Interviewer: The target is an archaeal Nmd3 N-terminal domain-containing protein: MSKSTHFNNPKYFEAIIQLRPYNQEVFEFIEKQIQNKNNQEYFISKIEELKTGIDIYFSSQRYARTLGQLLKRKFPKGELLITKKMHTRDRMTDRELSRATVLFRLKKKRDDVKEE

The starting antibody Fv, numbered sequentially along each chain, is: VH: EVQLVESGGGLVKPGGSLRLSCAASGFKFMFHWMHWVRQTPEKRLEWVATINHSGTRTYFPDSVKGRFTISRDNAKNSLYLQMNSLRAEDTAVYYCARDEVVDEEDYISAIDVWGQGTTVTVSS VL: DIVMTQTPLSLSVTPGQPASISCKSSQRILDIYGDTYLNWYLQKPGQSPQLLIYYVSNRFSGVPDRFSGSGSGTDFTLKISRVEAEDVGVYYCMQDLVFPFTFGGGTKVEIK

Predicted complex (target, then binder):
């Protein structure tokens, strides 16, 4: 599948960036980084609001990982966790298809993990 | 309660312009992609425009590209459709529509809420 | 563009009897992950469209289990196991996988 076909598929995503909790400053930082990159292949395809935060469905796994590192640098008290989930195999290229979860957490206490 | 209320429809001559508005309430508008879909007098449904949550990306079919623009004001929970160079075939009921995650387990979204529609008539 | 073709154009159904509506797409509705974004909407008289089925076969919240969707590739079906008076209206299939999003031409369901 060529890179140009992702532009016409608004539901396409390769990663979920999870913010726990929702924080307006963090969210605005992410949007600013995407806008500054100015790449048609870098887009948020959907946002899911949860009681514990938001899930940001993002078009590029590689850049989502980069955004995670940028978040950690900008907000050093946050915790970053990146995990990979195998989804399927692309028959056209015989490549493994996977999605990443980029979790960024702002917490007051370390033992409060289960509430995410 | 989720609500979408369209306004701005009316009678306009071919070549004219009209601006539609959609007021949204009952959900966090700034997180949602939004759409305009129109229904012709023959009852056909036609997708007209899409805008992402921040307004930084817009999409149109060839039939309206270059004539219509879509915009949003997230501070006012409002969606807009600017229609220029109107033609008789643009006569329709115009619906504002919300895109929403309808299945969290499988990460599926769809248009789940439509407004009541506003009527645009393009006639000499 | 993906053309969505519905048949029949109209149905006249005795209350309590089944109804079946076909939707065929001009291309496969499938992304690289194998997902198929085929939806069904009902527009009751005087109302806006409402979502019935998403993702080929999943009933939207509050939709009765007499509605079922099936299909794959290019051939999709909506079935109503026992038609009730409240099911009257026009049914549309829709793909929202790729731009431009496209709808079927509609199937009018009436009670005879």
């Amino acid at each position: 599948m060529s890179k140009s076909t992702h532009f016409n598929n608004p539901k396409y995503f390769e990663a979920i960036i999870q913010l726990r909790p929702y924080n307006q400053e963090v969210f605005e930082f992410i949007e600013k980084q995407i806008q500054n990159k100015n790449n048609q292949e870098y887009f948020i395809s959907k946002i899911e609001e949860l009681k514990t935060g938001i899930d940001i469905y993002f078009s590029s796994q590689r850049y989502a990982r980069t955004l995670g590192q940028l978040l950690k640098r900008k907000f050093p008290k946050g915790e970053l966790l990146i995990t990979k989930k195998m989804h399927t195999r692309d028959r056209m290229t015989d490549r493994e298809l996977s999605r990443a979860t980029v979790l960024f957490r702002l917490k007051k206490k370390r033992d409060d993990v289960k509430e995410e | 309660e989720v609500q979408l209320v369209e306004s701005g429809g009316g009678l306009v001559k071919p070549g004219g312009s009209l601006r539609l508005s959609c007021a949204a309430s009952g959900f966090k508008f700034m997180f949602h992609w939004m759409h305009w879909v129109r229904q012709t007098p023959e009852k056909r449904l036609e997708w007209v425009a899409t805008i992402n949550h921040s307004g930084t990306r817009t999409y149109f079919p060839d039939s309206v590209k270059g004539r219509f623009t879509i915009s949003r004001d997230n501070a006012k929970n409002s969606l807009y459709l600017q229609m220029n160079s109107l033609r008789a075939e643009d006569t329709a009921v115009y619906y504002c529509a919300r895109d929403e995650v309808v299945d969290e387990e499988d990460y599926i979204s769809a248009i789940d809420v439509w407004g009541q529609g506003t009527t645009v008539t393009v006639s000499s | 563009d993906i053309v969505m073709t519905q048949t029949p154009l109209s149905l006249s159904v005795t209350p309590g009897q089944p109804a079946s509506i076909s939707c065929k797409s001009s291309q496969r509705i499938l992304d690289i992950y194998g997902d198929t974004y085929l939806n069904w909407y009902l527009q009751k008289p005087g109302q806006s469209p409402q979502l019935l089925i998403y993702y080929v076969s999943n009933r939207f919240s509050g939709v009765p289990d007499r509605f079922s969707g099936s299909g794959s590739g290019t051939d999709f079906t909506l079935k109503i196991s026992r038609v009730e008076a409240e099911d009257v209206g026009v049914y549309y299939c829709m793909q929202d996988l790729v731009f431009p999003f496209t709808f079927g031409g509609g199937t009018k369901v009436e009670i005879k």

All structures and changes in binding discussed here are predictions, not measurements.

What does heavy Y107→W + light Y33→F do?

Designer: Heavy Y107 lies against target F13, I16 and Y57, its backbone hydrogen-bonded to target K46. Light Y33 sits among target Y12, H87, L97 and R99. The pair is predicted to be tolerated without gain, so the starting design remains the parent. Both new rings keep those contacts, which probably explains the similarity.

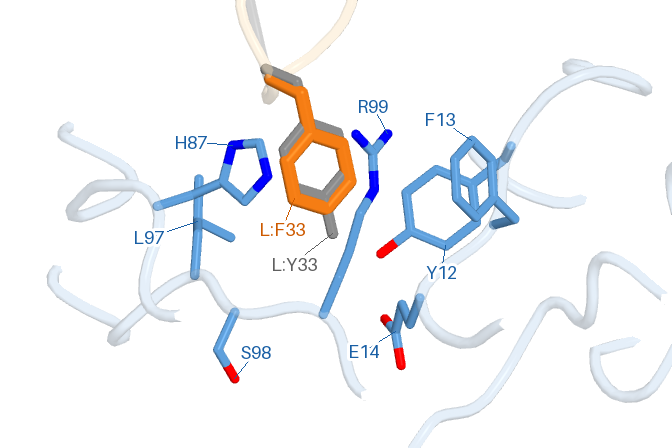
Light Y33→F is shown with the old side chain gray, the new one orange and target residues, including Y12, H87, L97 and R99, blue. These views use one predicted model apiece and draw its polar contacts as dashes; the text follows the consensus of the predictions, so the two can differ.

Interviewer: And heavy I108→Y + light V98→Q?

Designer: Heavy I108, in CDR-H3, grazes target K46, while light V98, in CDR-L3, touches target N8 and N9. The calculation strongly favors this variant, and it becomes the parent. Yet the tyrosine still only grazes target K46, and the glutamine touches just target N8. The contacts do not explain the gain, and neither replacement can be credited alone.

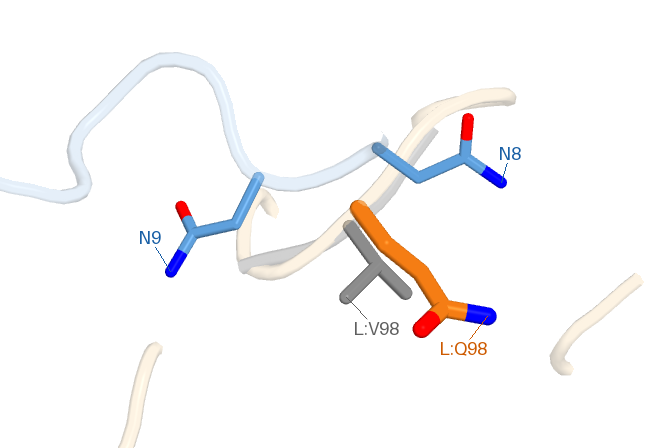
Light V98→Q is shown beside target N8 and N9.

Interviewer: What about light Y33→F + light D96→Y?

Designer: Light Y33 occupies the patch around target Y12, and light D96 forms a salt bridge with target K11. The combination is predicted to impair binding and is dropped. Light Y96 still reaches target K11 but cannot pair with its charge, and the heavy S109 backbone loses its hydrogen bond to that lysine. Since the phenylalanine is tolerated in an earlier variant, losing the aspartate is the likelier cause.

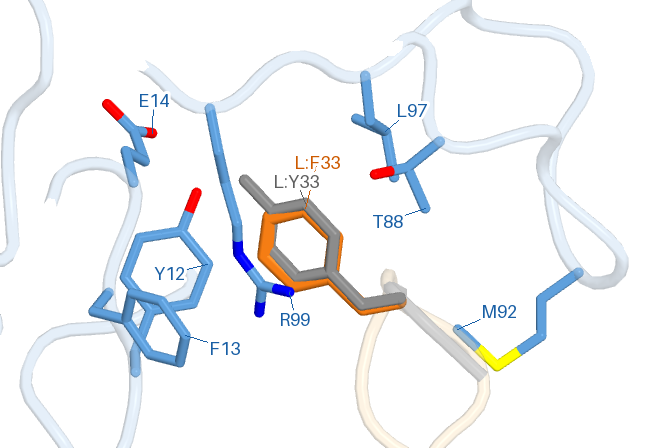
Light Y33→F appears among target Y12, T88, L97 and R99.

Interviewer: How does heavy E104→S + heavy D106→V fare?

Designer: Both are in CDR-H3. Heavy E104 presses against target E48, acid against acid, and heavy D106 has no lasting contact. This variant is expected to help, and it is the new parent. The serine brushes target E48 and Y57, while the valine stays clear of the target. Relief of charge repulsion is a plausible reason, though two acids go at once.

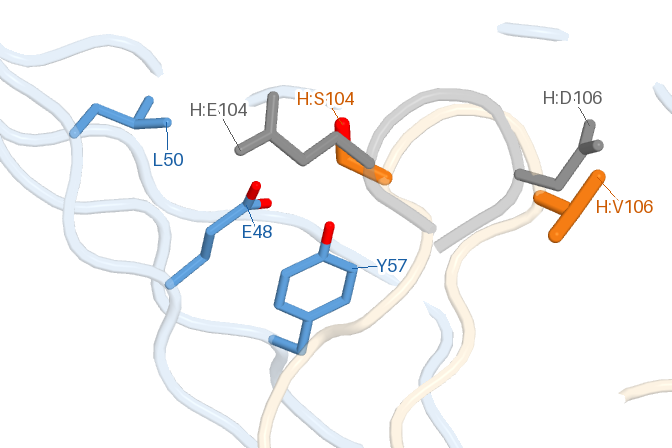
Heavy E104→S + heavy D106→V is shown with target E48, L50 and Y57.

Interviewer: What happens with heavy S104→R + light L97→A?

Designer: Heavy S104 has those faint contacts, and light L97 skims target N8, N9 and P10. The variant is disfavored by the calculation, so the parent stays. That is despite the arginine forming salt bridges with target E48 and D55 and touching target L50; the alanine remains marginal. The contacts offer no clear explanation, but they show that added salt bridges need not improve a prediction.

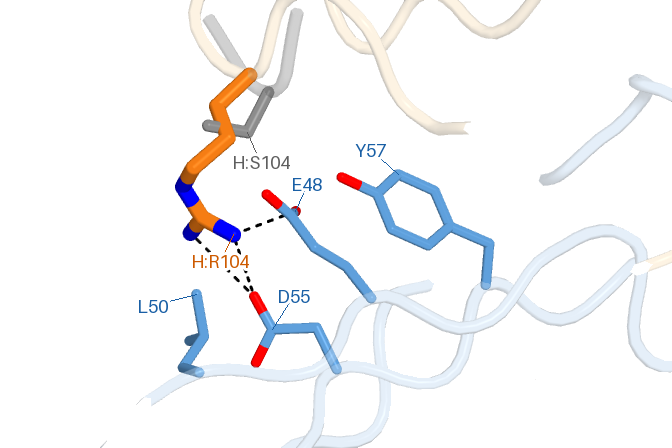
Heavy S104→R is drawn with target E48, L50, D55 and Y57.

Interviewer: And heavy M30→K + light F99→H?

Designer: Heavy M30, in CDR-H1, rests on target F27. Light F99 covers target P10 and shares a backbone hydrogen bond with target N8. Predicted binding is essentially unchanged, and neither replacement is kept. The lysine leaves target F27, and the histidine keeps the proline contact without the hydrogen bond. Heavy W33 also loses its hydrogen bonds, though a new salt bridge from heavy K28 to target E49 may compensate.

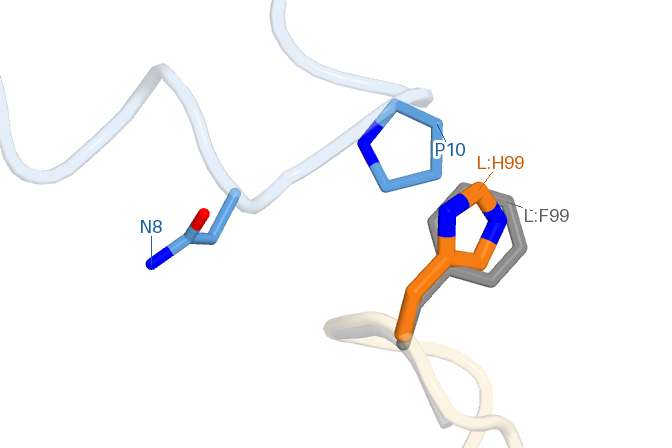
Light F99→H appears beside target N8 and P10.

Interviewer: What of heavy R57→W + light Q98→H?

Designer: Heavy R57, in CDR-H2, hydrogen-bonds to the backbone of target N39, Q40 and Y42, and light Q98 touches target N8. The calculation has no real preference, so the parent stands. The tryptophan lies against target H6 and F7 instead, and the histidine bonds to the target N8 backbone. One set of contacts seems to substitute for another.

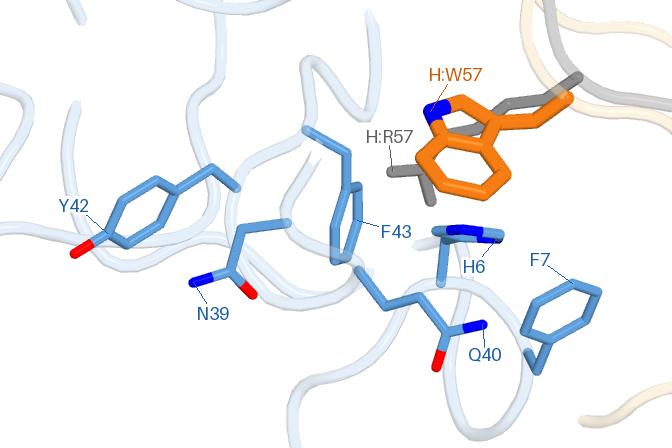
Heavy R57→W is shown with target H6, F7, N39, Q40, Y42 and F43.

Interviewer: How about heavy S104→D + light Y37→N?

Designer: Heavy S104 sits near target E48, and light Y37, in CDR-L1, leans on target K11. This pair is predicted to destabilize the complex severely and is discarded. The aspartate returns a negative charge to the vicinity of target E48, while the shorter asparagine hardly reaches the lysine. Repulsion and lost packing may both contribute.

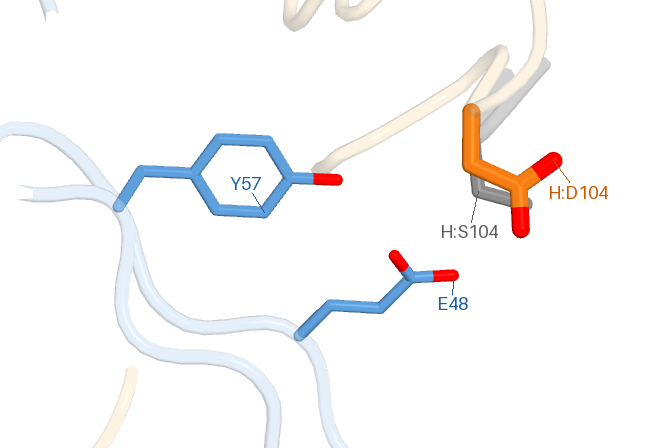
Heavy S104→D is drawn near target E48 and Y57.

Interviewer: What does light I32→L + light L97→F give?

Designer: Light I32 touches target Y12, and light L97 only skims the loop around target N9. These replacements are expected neither to help nor to hurt, and are left out. The new leucine meets target L97, and the phenylalanine settles against target N9, apparently an even exchange of packing.

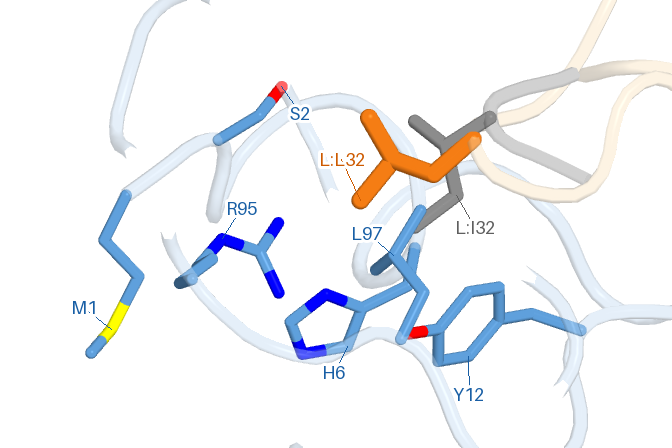
Light I32→L appears with target residues including Y12 and L97.

Interviewer: And heavy Y107→E + light L97→K?

Designer: Heavy Y107 covers target F13, I16 and Y57, while light L97 is at the fringe. Both charges together are predicted to be tolerated, with no advantage over the parent. The glutamate retains target F13 and Y57, and the lysine stays peripheral. This suggests that the ring at heavy 107 is dispensable.

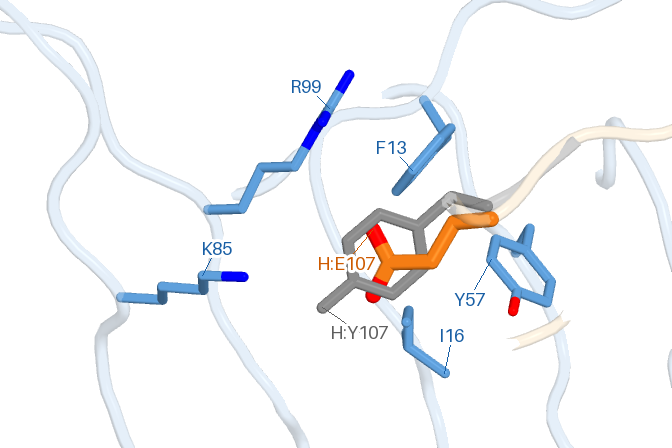
Heavy Y107→E is shown with target residues including F13, I16 and Y57.

Interviewer: What comes of heavy W33→Y + heavy Y108→E?

Designer: Heavy W33 contacts target P10 and S45 and hydrogen-bonds to the backbone of target I44 and S45. Heavy Y108 has no persistent partner. The calculation puts the variant level with the parent, which is retained. The new tyrosine keeps the bond to target I44, perhaps enough to hold that strand, and the glutamate merely brushes target K46.

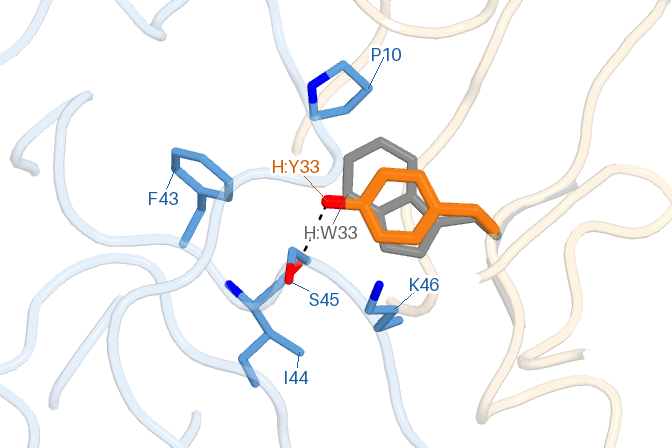
Heavy W33→Y is drawn beside target P10, I44 and S45.

Interviewer: And heavy W33→N + light I32→W?

Designer: Heavy W33 holds that same strand, and light I32 rests on target Y12. Little change in binding is predicted, so the parent continues. The asparagine keeps only a bond to the target S45 backbone, whereas light W32 spreads over target M1, S2, K3, Y12 and L97. A gain on one chain could be masking a loss on the other.

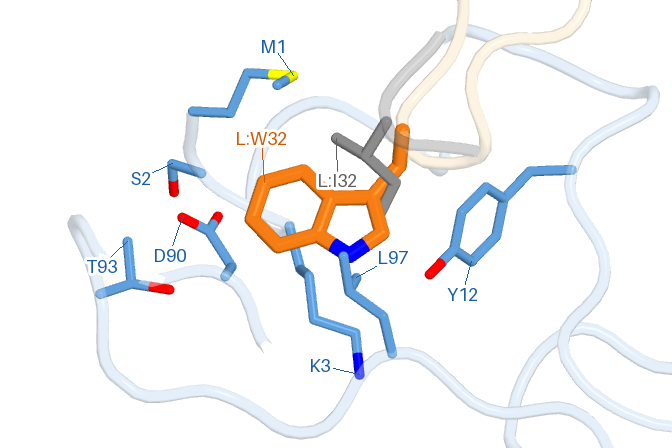
Light I32→W appears among target M1, S2, K3, Y12 and L97.

Interviewer: What about heavy W33→Y + heavy H53→S?

Designer: Alongside heavy W33 on the strand, heavy H53 touches target I44 and I47 and hydrogen-bonds to target E31. The variant is predicted to be neutral and is not adopted. The tyrosine again bonds to the target I44 backbone, while the serine loses target E31 and scarcely reaches target I47. The histidine's contacts therefore seem nonessential here.

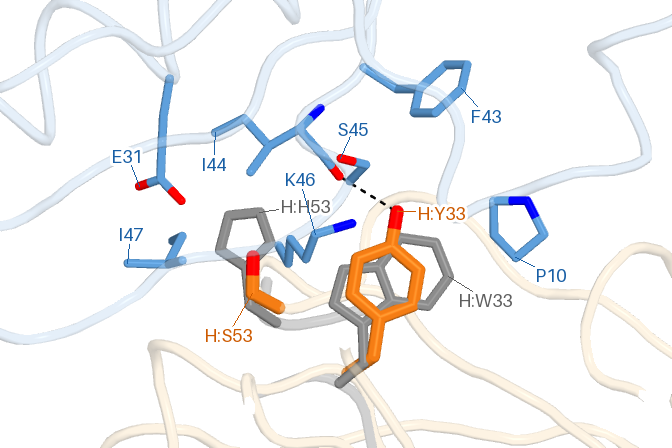
Heavy W33→Y + heavy H53→S is shown with target E31, I44, S45 and I47.

Interviewer: How does heavy Y107→G + light I32→E compare?

Designer: Heavy Y107 lies on target F13, I16 and Y57, and light I32 on target Y12. The pair is predicted to improve binding and becomes the parent. Glycine gives up the ring's packing but makes a backbone hydrogen bond to target K46, and the glutamate hydrogen-bonds to target S4 and H6. Light Y37 and L97 also engage target N9, although light F99 loses its backbone bond. New polar contacts and a more flexible CDR-H3 may outweigh the losses, but their shares cannot be separated.

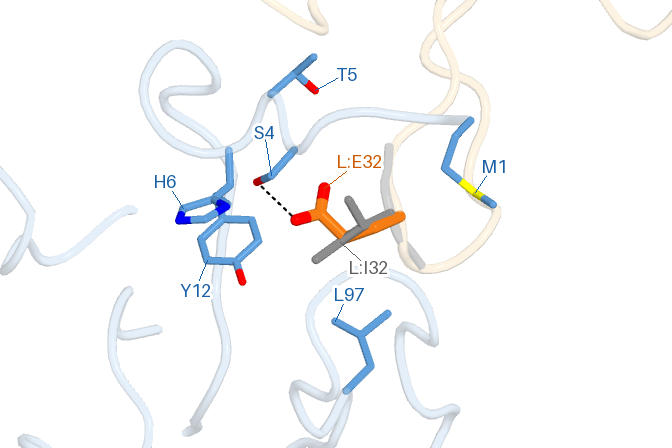
Light I32→E is drawn with target residues including S4, H6 and Y12.

Interviewer: And heavy W33→Y + heavy R57→N?

Designer: Both old residues bond to the target backbone, heavy W33 at target I44 and S45, and heavy R57 at target N39, Q40 and Y42. The calculation neither favors nor disfavors the change, so the parent is kept. The tyrosine still holds the strand, but the asparagine makes no stable contact. The arginine apparently contributes less than its hydrogen bonds suggest, or the restored bond between light F99 and target N8 offsets the loss.

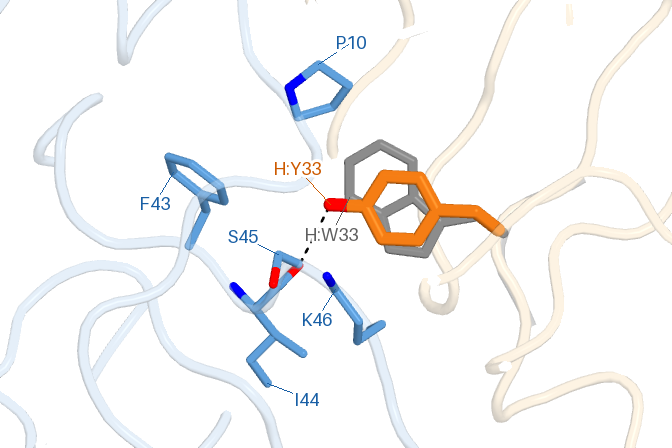
Heavy W33→Y appears with target P10, F43, I44, S45 and K46.

Interviewer: Which design comes out best overall?

Designer: It carries heavy E104→S + heavy D106→V + heavy Y107→G + heavy I108→Y + light I32→E + light V98→Q. The calculation strongly favors it over the start, and its interface is modelled with confidence. Its sequence is: VH: EVQLVESGGGLVKPGGSLRLSCAASGFKFMFHWMHWVRQTPEKRLEWVATINHSGTRTYFPDSVKGRFTISRDNAKNSLYLQMNSLRAEDTAVYYCARDEVVDSEVGYSAIDVWGQGTTVTVSS VL: DIVMTQTPLSLSVTPGQPASISCKSSQRILDEYGDTYLNWYLQKPGQSPQLLIYYVSNRFSGVPDRFSGSGSGTDFTLKISRVEAEDVGVYYCMQDLQFPFTFGGGTKVEIK

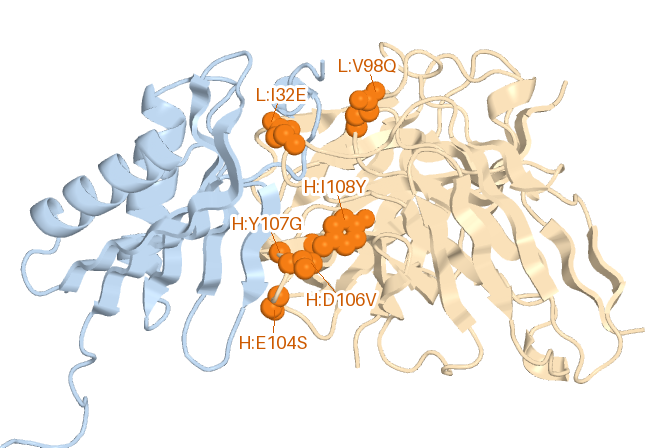
The whole complex is shown with the target pale blue, the binder pale orange and the side chains that differ from the start as orange spheres.

Interviewer: What does this target want from a binder?

Designer: The predictions favor surrounding target K11 with acids, light D96 and heavy D99, and with the ring of light Y37. Other aromatics supply much of the packing: heavy F31 against target Y22, F27 and I47, light Y33 beside target Y12, and light F99 and F101 on target P10. Heavy F31 and light F101 are never varied, so their importance is inferred from contacts alone.

Near target E48, the preference is for a small, neutral serine at heavy 104, alongside valine at heavy 106. Glycine at heavy 107 with glutamate at light 32 is also favored, as is tyrosine at heavy 108 with glutamine at light 98, each as a pair. Heavy 33 accepts several side chains able to hydrogen-bond to the target strand, and heavy 53 and 57 appear permissive. The predictions argue against a charged residue at heavy 104, especially an acid, and against stripping target K11 of its acidic or aromatic partners.